Interviewer: The target is cytochrome c from an Acidobacteriota bacterium, possibly just one domain of it: MRPCVLRNGLLCAALAVSVAVSAQDTPYPIFTADHLDATMKTLGPNVAGLQAALREGDYSTAKERAIRSREQLAVTVTFWRDHERDDAVQLIRDVLAQLDALDGLLSAPEVDAAGVEPLLTDIQRGCQGCHAVYREQDAATGDYRLNQSAL

The starting minibinder is: MLFSLEELKKVFEEGDPEALEKAREKIMNSDLSDEEIAELVYELYLLFGDFPKNRRAFRKIIEYMSKENVEYLKKLIDKDNPGGFERFIKRLR

Here is the predicted structure of the unmutated complex.
């Protein structure tokens, strides 16, 4: 069945090519709770860096951080949709729209600092809205994790 | 030419340029169909698409995909993140 002919060379003698490559590894992973935890651990510092850059008037850095935060948050929508959590999906989509609006303000030739402040407030409120339901804190370590009972 | 999803995830997580180039070669020289490659790229995008160290590897893989399967990848990404594919591609340039 596995002829080690010219096409496969010496490798044919060792392996079944199509089986090995398409091997029945686990299905490609769905965005899991562990992936969500890891994503939030990188997103948190990124948002903190956004806030710090805004306070310093470093709008170039703020724009980069806003774009990265936006994309990091966007990939988590798959998790919440898979768990049929429409409230989380909506909260995240609202924050994504606010990050897009912030990116727009930061792209202007002159940044409207007065417009930035309510957007940042709304972004923080959206983050807290999801965290209030779906995040819990370990009493012993202080570490945050997904509140599995809310899923 | 054998690889596992877990090995690829480690390579993309760490972002070593030499390891990324070898991973790209393994993916492109694999027996995976173009559709399977697009689904693999989608998974890596979800986890590591925002990592600047991975940009060259993603760009090279996507450049070798067929137009039909790049459109499939676009549909996968845009389902939950409208416009996300175009923003991702722009970042790879």
């Amino acid at each position: 069945m596995r002829p080690c002919v010219l096409r496969n060379g010496l490798l044919c003698a060792a392996l079944a090519v199509s089986v090995a490559v398409s091997a029945q590894d686990t299905p490609y992973p769905i965005f899991t709770a562990d992936h969500l935890d890891a994503t939030m651990k990188t997103l948190g510092p990124n948002v903190a860096g956004l806030q710090a850059a805004l306070r310093e008037g470093d709008y170039s850095t703020a724009k980069e951080r806003a774009i990265r935060s936006r994309e990091q948050l966007a990939v988590t929508v798959t998790f919440w949709r898979d768990h049929e959590r429409d409230d989380a999906v909506q909260l995240i989509r609202d924050v994504l729209a606010q990050l897009d609006a912030l990116d727009g303000l930061l792209s202007a030739p002159e940044v409207d600092a007065a417009g930035v402040e309510p957007l940042l407030t709304d972004i923080q409120r959206g983050c807290q809205g999801c965290h209030a339901v779906y995040r819990e804190q370990d009493a012993a370590t202080g570490d945050y994790r997904l509140n599995q009972s809310a899923l | 030419m054998l690889f596992s999803l877990e090995e690829l995830k480690k390579v993309f997580e760490e972002g070593d340029p030499e390891a990324l180039e070898k991973a790209r070669e393994k993916i492109m020289n694999s027996d995976l169909s173009d559709e399977e490659i697009a689904e693999l790229v989608y998974e890596l995008y979800l986890l590591f698409g925002d990592f600047p160290k991975n940009r060259r590897a993603f760009r090279k893989i996507i450049e070798y995909m067929s137009k039909e399967n790049v459109e499939y990848l676009k549909k996968l990404i845009d389902k939950d993140n409208p416009g996300g594919f175009e923003r991702f591609i722009k970042r790879l340039r």

Designer: All the structures and binding effects here are computed predictions, not measurements.

Interviewer: What does Tyr45→Val/Asp50→Tyr/Asp80→Pro do to the binder?

Designer: It is predicted to bind far more weakly, with no reliable placement on the target. Originally, Tyr45 rests against target Val75, Asp50 pairs with target Arg68 and Gln72, and Asp80 bonds to target Thr78, Arg81 and Arg93. Proline removes that last carboxylate and may distort helix 5, though any of the mutations could be responsible.

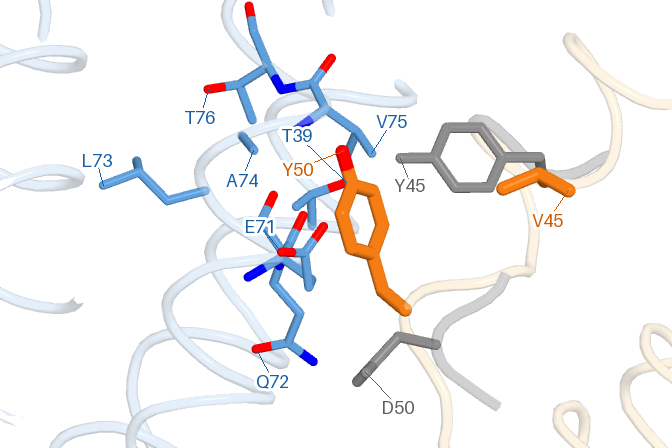
Asp50→Tyr and Tyr45→Val overlaid on the earlier pose near target Gln72 and Val75, with old side chains gray, new ones orange and target residues blue. These views use one predicted model apiece and draw its polar contacts as dashes; the text goes by what most predictions agree on, which may be fewer bonds.

Interviewer: And Glu36→Asn/Arg87→Glu, also on the starting design?

Designer: Predicted affinity falls sharply, and the pose becomes uncertain. Binder Glu36 has no lasting target contact, but Arg87 in helix 6 forms a salt bridge with target Glu71. Reversing its charge probably turns that attraction into repulsion, despite target Arg70 nearby.

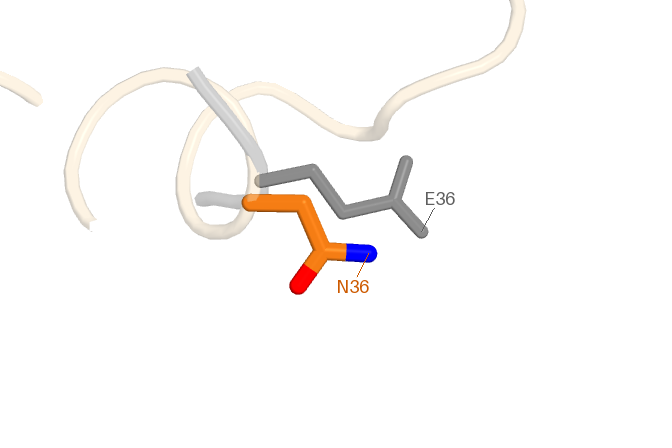
Glu36→Asn overlaid on the earlier pose, with no target residue close enough to draw.

Interviewer: How does Tyr42→His/Asp50→Trp/Lys79→Arg fare?

Designer: The modelled interaction gets stronger, making this mutant the incumbent. The binder shifts, and loop residue 50 trades its bonds to target Arg68 and Gln72 for a broad ring against target Glu71. Where Tyr42 only grazed target Thr78, histidine meets target Pro29. Arg79, still near the like-charged target Arg81, also reaches Pro29 and hydrogen-bonds to the backbone of target Tyr28. Engaging this loop may help, but the credit is shared.

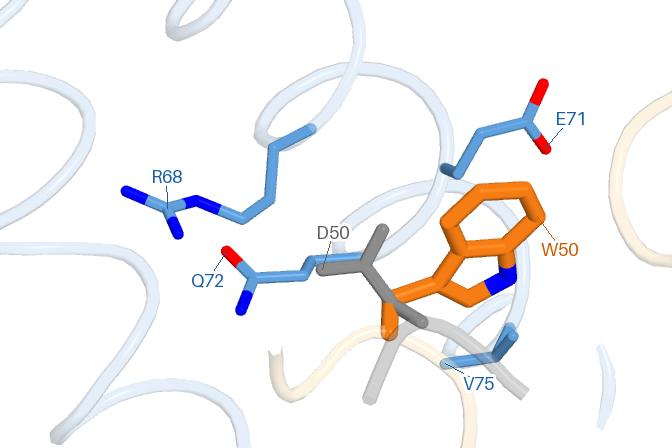
Asp50→Trp beside target Arg68, Glu71, Gln72 and Val75.

Interviewer: What about Asn81→Lys/Arg91→Asp?

Designer: The predicted effect is strongly negative, leaving no dependable pose. Binder Asn81, in a loop, hydrogen-bonds to target Arg70 and Glu71 and touches Ala74. An amide can both donate and accept hydrogen bonds, whereas lysine only donates and may be repelled by Arg70. Binder Arg91 has no persistent contact in the incumbent.

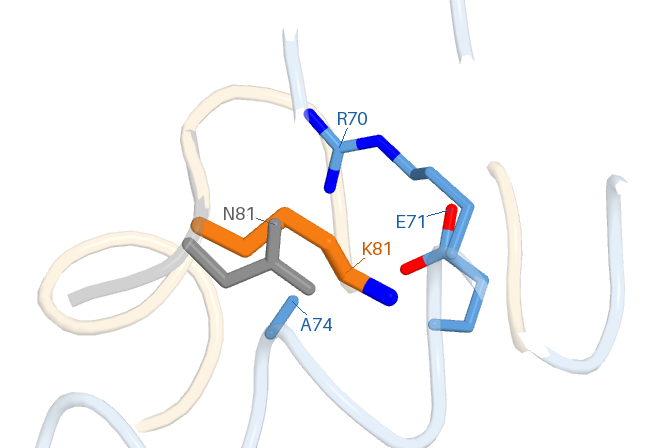
Asn81→Lys overlaid on the earlier pose near target Arg70, Glu71 and Ala74.

Interviewer: What happens with Glu43→Ser/Phe51→Met?

Designer: This pair is predicted to strengthen binding and is carried forward. Glu43 in helix 3 lay against target His35; after another shift, serine sits against target Tyr28 and hydrogen-bonds to the Pro29 backbone. Binder Leu2 gains a backbone hydrogen bond with target Pro27. Met51 gives up phenylalanine's contact with target Thr42, and His42 and Arg79 lose their links to Pro29 and Tyr28, respectively. The shorter serine plausibly lets that target loop settle closer.

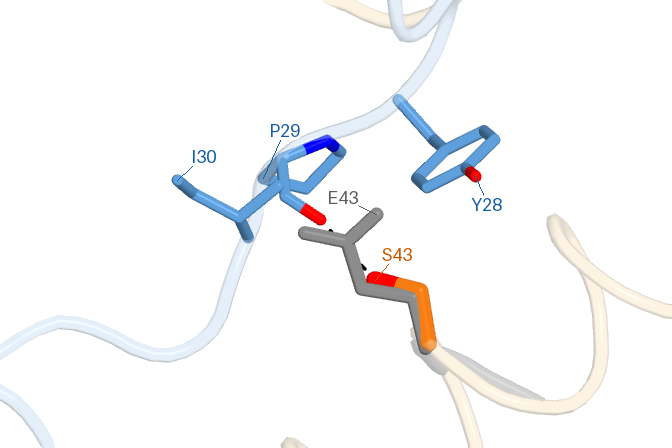
Glu43→Ser near target Tyr28, Pro29 and Ile30, with the old binder overlaid on the new pose.

Interviewer: And Leu2→Phe/Ser43→Ala/Asp80→Asn?

Designer: The modelled interaction gets much weaker, with no trustworthy pose. Alanine lacks Ser43's hydroxyl, and neutral asparagine cannot keep Asp80's salt bridges to target Arg81 and Arg93. Phenylalanine also adds bulk where Leu2 meets target Pro27. The changes look modest, but each alters an interface residue.

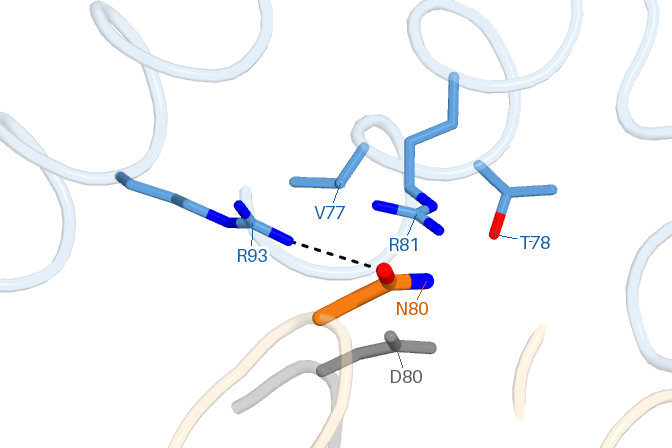
Asp80→Asn beside target Val77, Thr78, Arg81 and Arg93.

Interviewer: Where does Leu40→Gly/Leu47→Ile lead?

Designer: Predicted affinity rises, so this becomes the incumbent. Both sit in helix 3. Glycine gives up most of Leu40's contact with target Tyr28, while isoleucine keeps target Phe31 and His35 but releases Pro29. Binder Trp50 gains a backbone hydrogen bond with target Gln72, and Met51 now touches target Thr42 in Trp50's place. Less crowding may improve the fit, though neither mutation is isolated.

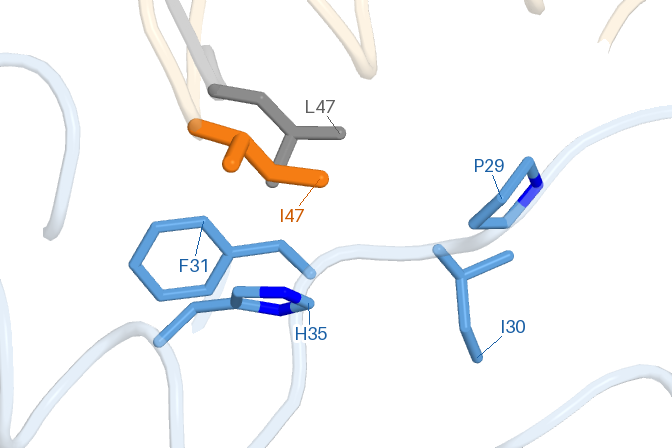
Leu47→Ile beside target Pro29, Phe31 and His35.

Interviewer: What of Glu13→Met/Glu39→Lys?

Designer: That mutant is predicted to bind more weakly. Binder position 13 stays off the interface. Glu39 in helix 3 hydrogen-bonds to target Tyr28, whereas lysine merely leans against it. Binder His42 picks up a bond to Tyr28, but Ser43 loses touch with that residue and Trp50 loses its bond to target Gln72.

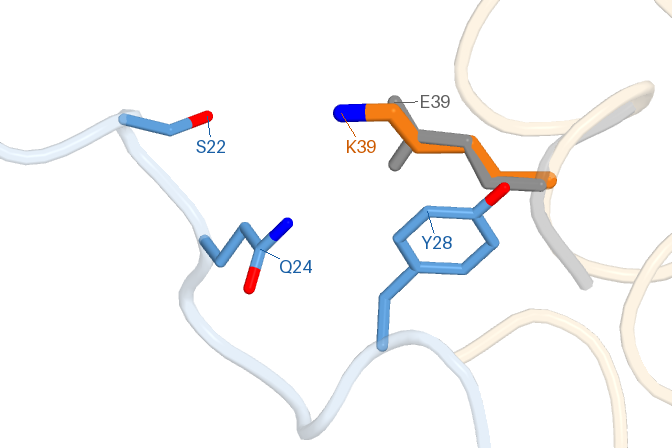
Glu39→Lys near target Ser22, Gln24 and Tyr28.

Interviewer: And Glu39→Lys/Lys90→Glu?

Designer: Here the predicted effect is negative too. Binder position 90 makes no lasting contact either way. Lys39 again lacks the hydrogen bond to target Tyr28, and as the pose shifts, Trp50 leaves target Glu71 and Gln72 for Thr39 and Thr42. The recurrence suggests that Tyr28 prefers an acceptor at binder position 39.

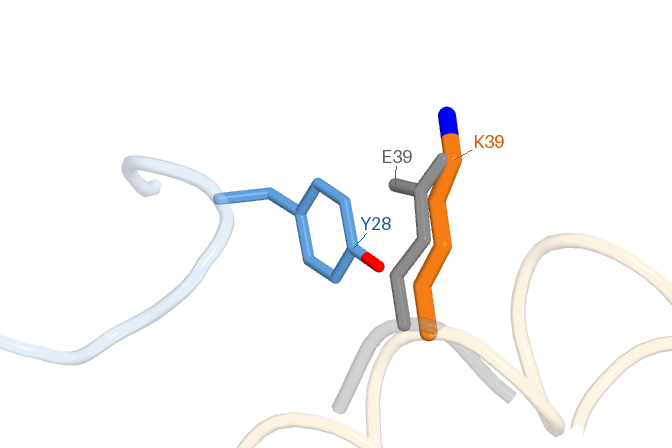
Glu39→Lys beside target Tyr28.

Interviewer: How about Leu32→Tyr/Ser43→Asp/Leu46→Ile?

Designer: Predicted affinity falls steeply, and no convincing pose emerges. Binder Leu32 is off the interface. Aspartate cannot donate a hydrogen bond to the target Pro29 backbone as serine can. Leu46 in helix 3 nestles among target Phe31, Val75 and Thr78, where isoleucine's earlier branching may fit poorly.

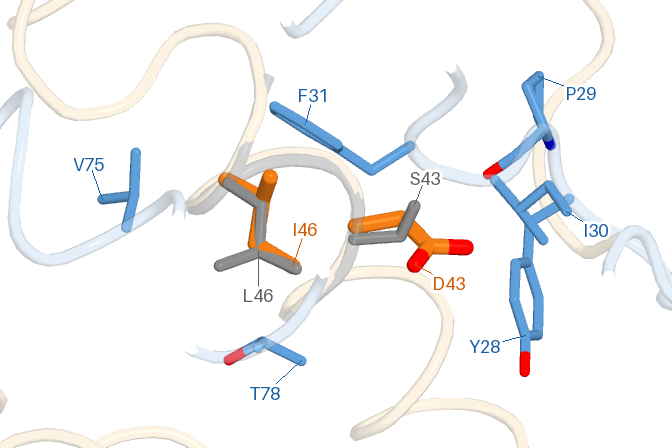
Leu46→Ile and Ser43→Asp overlaid on the earlier pose near target Pro29, Phe31, Val75 and Thr78.

Interviewer: What does Asp78→Glu/Phe88→Asn do?

Designer: It is predicted to weaken binding greatly. Neither original binder residue holds the target, and Glu78 stays clear. Asn88 in helix 6 gains a hydrogen bond to target Glu71, while Trp50 loses that residue and its bond to Gln72. The contacts hardly explain so large a drop; perhaps Phe88 supports the binder's fold.

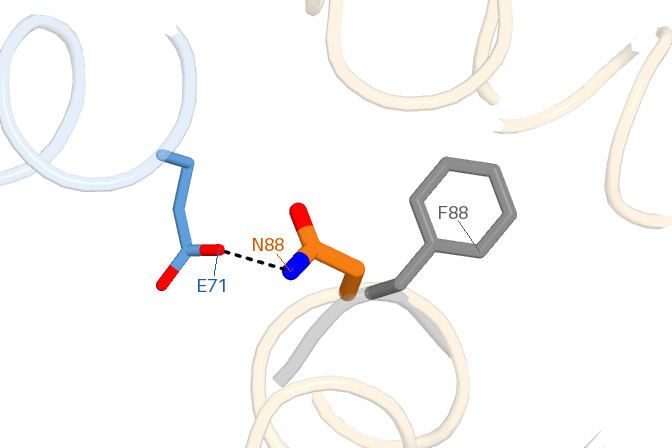
Phe88→Asn beside target Glu71.

Interviewer: And Ile47→Met/Asp80→Ala/Asn81→Val?

Designer: The modelled interaction gets far weaker, and the placement is unreliable. Alanine and valine cannot reproduce the side-chain bonds from Asp80 to target Thr78 and Arg81, or from Asn81 to target Arg70 and Glu71. That seems likelier to matter than methionine, which keeps position 47 hydrophobic for target Phe31 and His35.

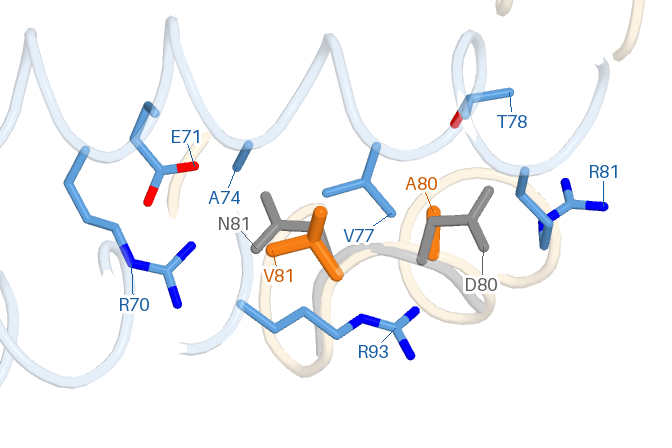
Asp80→Ala and Asn81→Val overlaid on the earlier pose near target Arg70, Glu71, Thr78 and Arg81.

Interviewer: What comes of Ser43→Glu/Trp50→Lys/Asp80→Arg?

Designer: A large negative predicted effect, without a credible pose. Arginine at binder position 80 would face target Arg81, replacing attraction with repulsion. Lysine removes the ring lying against target Glu71, and restoring Glu43 presumably sacrifices serine's bond to target Pro29.

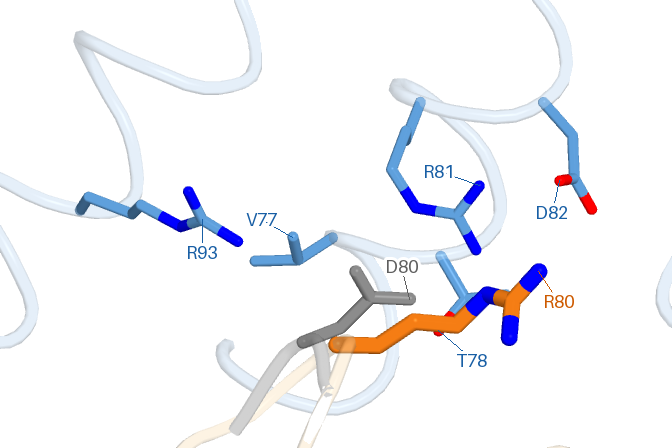
Asp80→Arg overlaid on the earlier pose near target Thr78, Arg81 and Arg93.

Interviewer: How does Leu46→Glu/Asn81→Met turn out?

Designer: It is predicted to bind much more weakly, and its position is unresolved. Glutamate would bring a charge to the hydrophobic patch at target Phe31 and Val75. Methionine makes the opposite mismatch, putting a nonpolar chain where asparagine bonds to target Arg70 and Glu71.

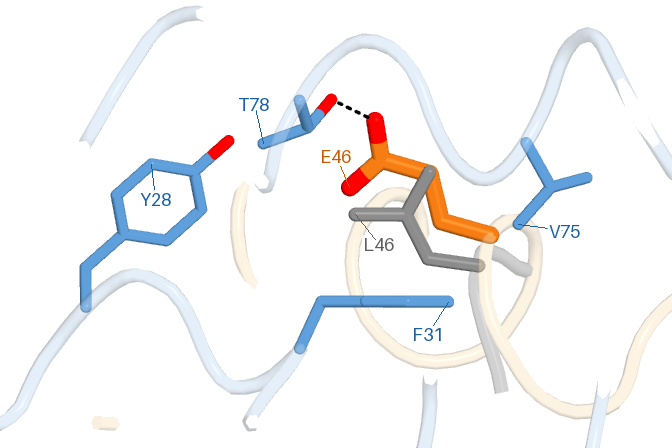
Leu46→Glu beside target Phe31, Val75 and Thr78.

Interviewer: And Leu46→Ile/Asp80→Leu?

Designer: Predicted affinity falls a long way, and the binder adopts a different pose. Ile46 keeps target Val75 and gains a backbone hydrogen bond with Gln72, but loses Phe31 and Thr78. Leu80 also lands on Val75, abandoning aspartate's bonds to target Thr78 and Arg81. The new contacts apparently cannot replace the old anchors.

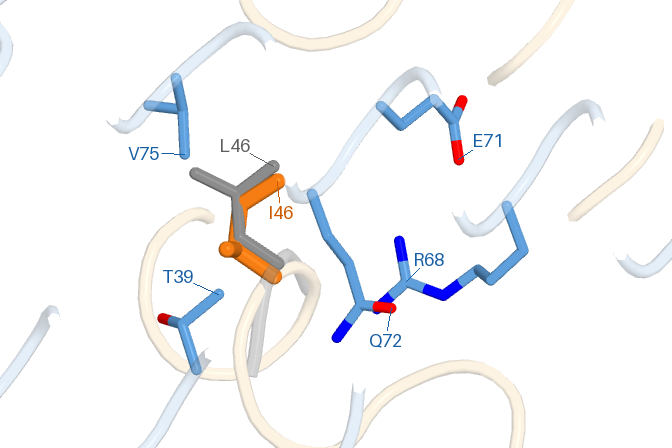
Leu46→Ile near target Gln72 and Val75, with the old binder overlaid on the new pose.

Interviewer: What about Gly40→Tyr/Leu46→Glu?

Designer: This is predicted to weaken binding severely, with no well-defined pose. Glutamate again brings charge toward target Phe31 and Val75, this time with binder Asn81 intact. Tyrosine might also crowd target Tyr28, which glycine only brushes, so position 46 cannot take all the blame.

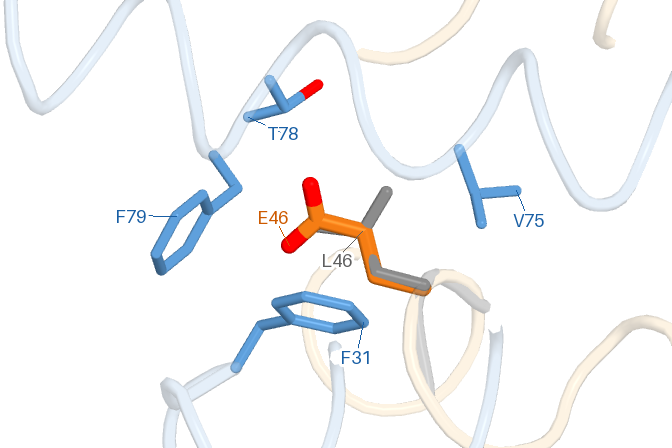
Leu46→Glu overlaid on the earlier pose near target Phe31, Val75 and Thr78.

Interviewer: And Leu46→Trp/Asn81→Leu?

Designer: The modelled interaction gets much weaker, and the docking is uncertain. Tryptophan is hydrophobic but may be too bulky for Leu46's place among target Phe31, Val75 and Thr78. Leucine at position 81 has no side-chain group to hydrogen-bond with target Arg70 or Glu71.

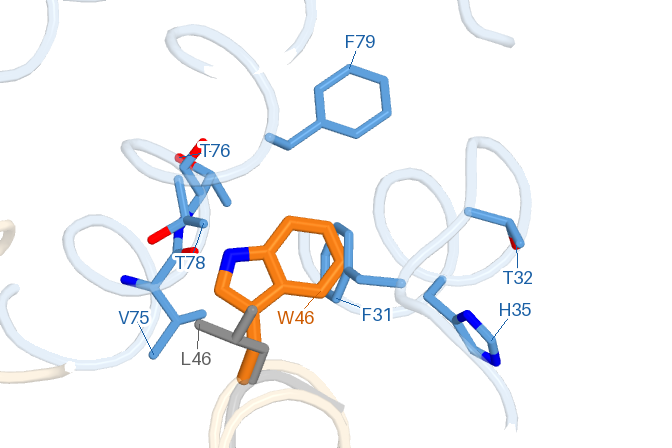
Leu46→Trp overlaid on the earlier pose near target Phe31, His35, Val75 and Thr78.

Interviewer: Which design comes out best overall?

Designer: The incumbent carrying Leu40→Gly/Tyr42→His/Glu43→Ser/Leu47→Ile/Asp50→Trp/Phe51→Met/Lys79→Arg. It is predicted to bind far more tightly than the start, with a confidently modelled interface. Its sequence is: MLFSLEELKKVFEEGDPEALEKAREKIMNSDLSDEEIAEGVHSLYLIFGWMPKNRRAFRKIIEYMSKENVEYLKKLIDRDNPGGFERFIKRLR

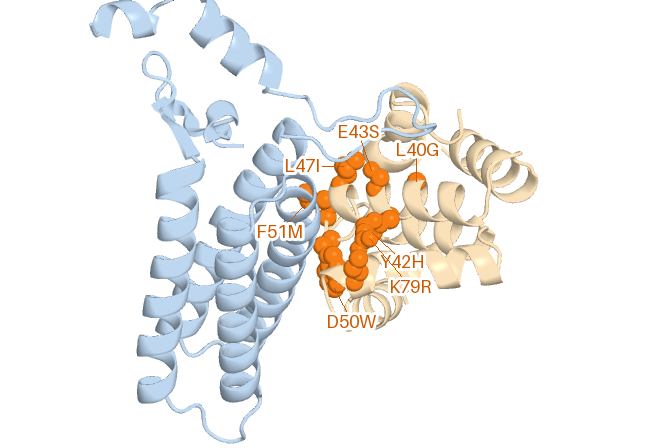
The whole final complex, with the target pale blue, the binder pale orange and side chains that differ from the start as orange spheres.

Interviewer: So what does this target want from a binder?

Designer: The predictions favor a hydrophobic center with polar anchors around it. Binder Leu46 and Ile47, with Tyr45 alongside, cover target Phe31, His35, Val75 and Thr78. Position 80 appears to need aspartate for target Thr78 and Arg81, position 81 an amide for Arg70 and Glu71, and position 87 a positive charge for Glu71.

At the target's Pro27 to Pro29 loop, they favor an acceptor at binder position 39, little bulk at 40, a small hydroxyl at 43 and backbone pairing from Leu2 and Phe3. Trp50 supplies a broad surface against target Glu71, and Met51 meets Thr42.

They disfavor charge, extra bulk or altered branching at 46, replacing Asp80 or Asn81, and reversing the charge at 39 or 87. Every mutant combines several changes, so these preferences remain inferences.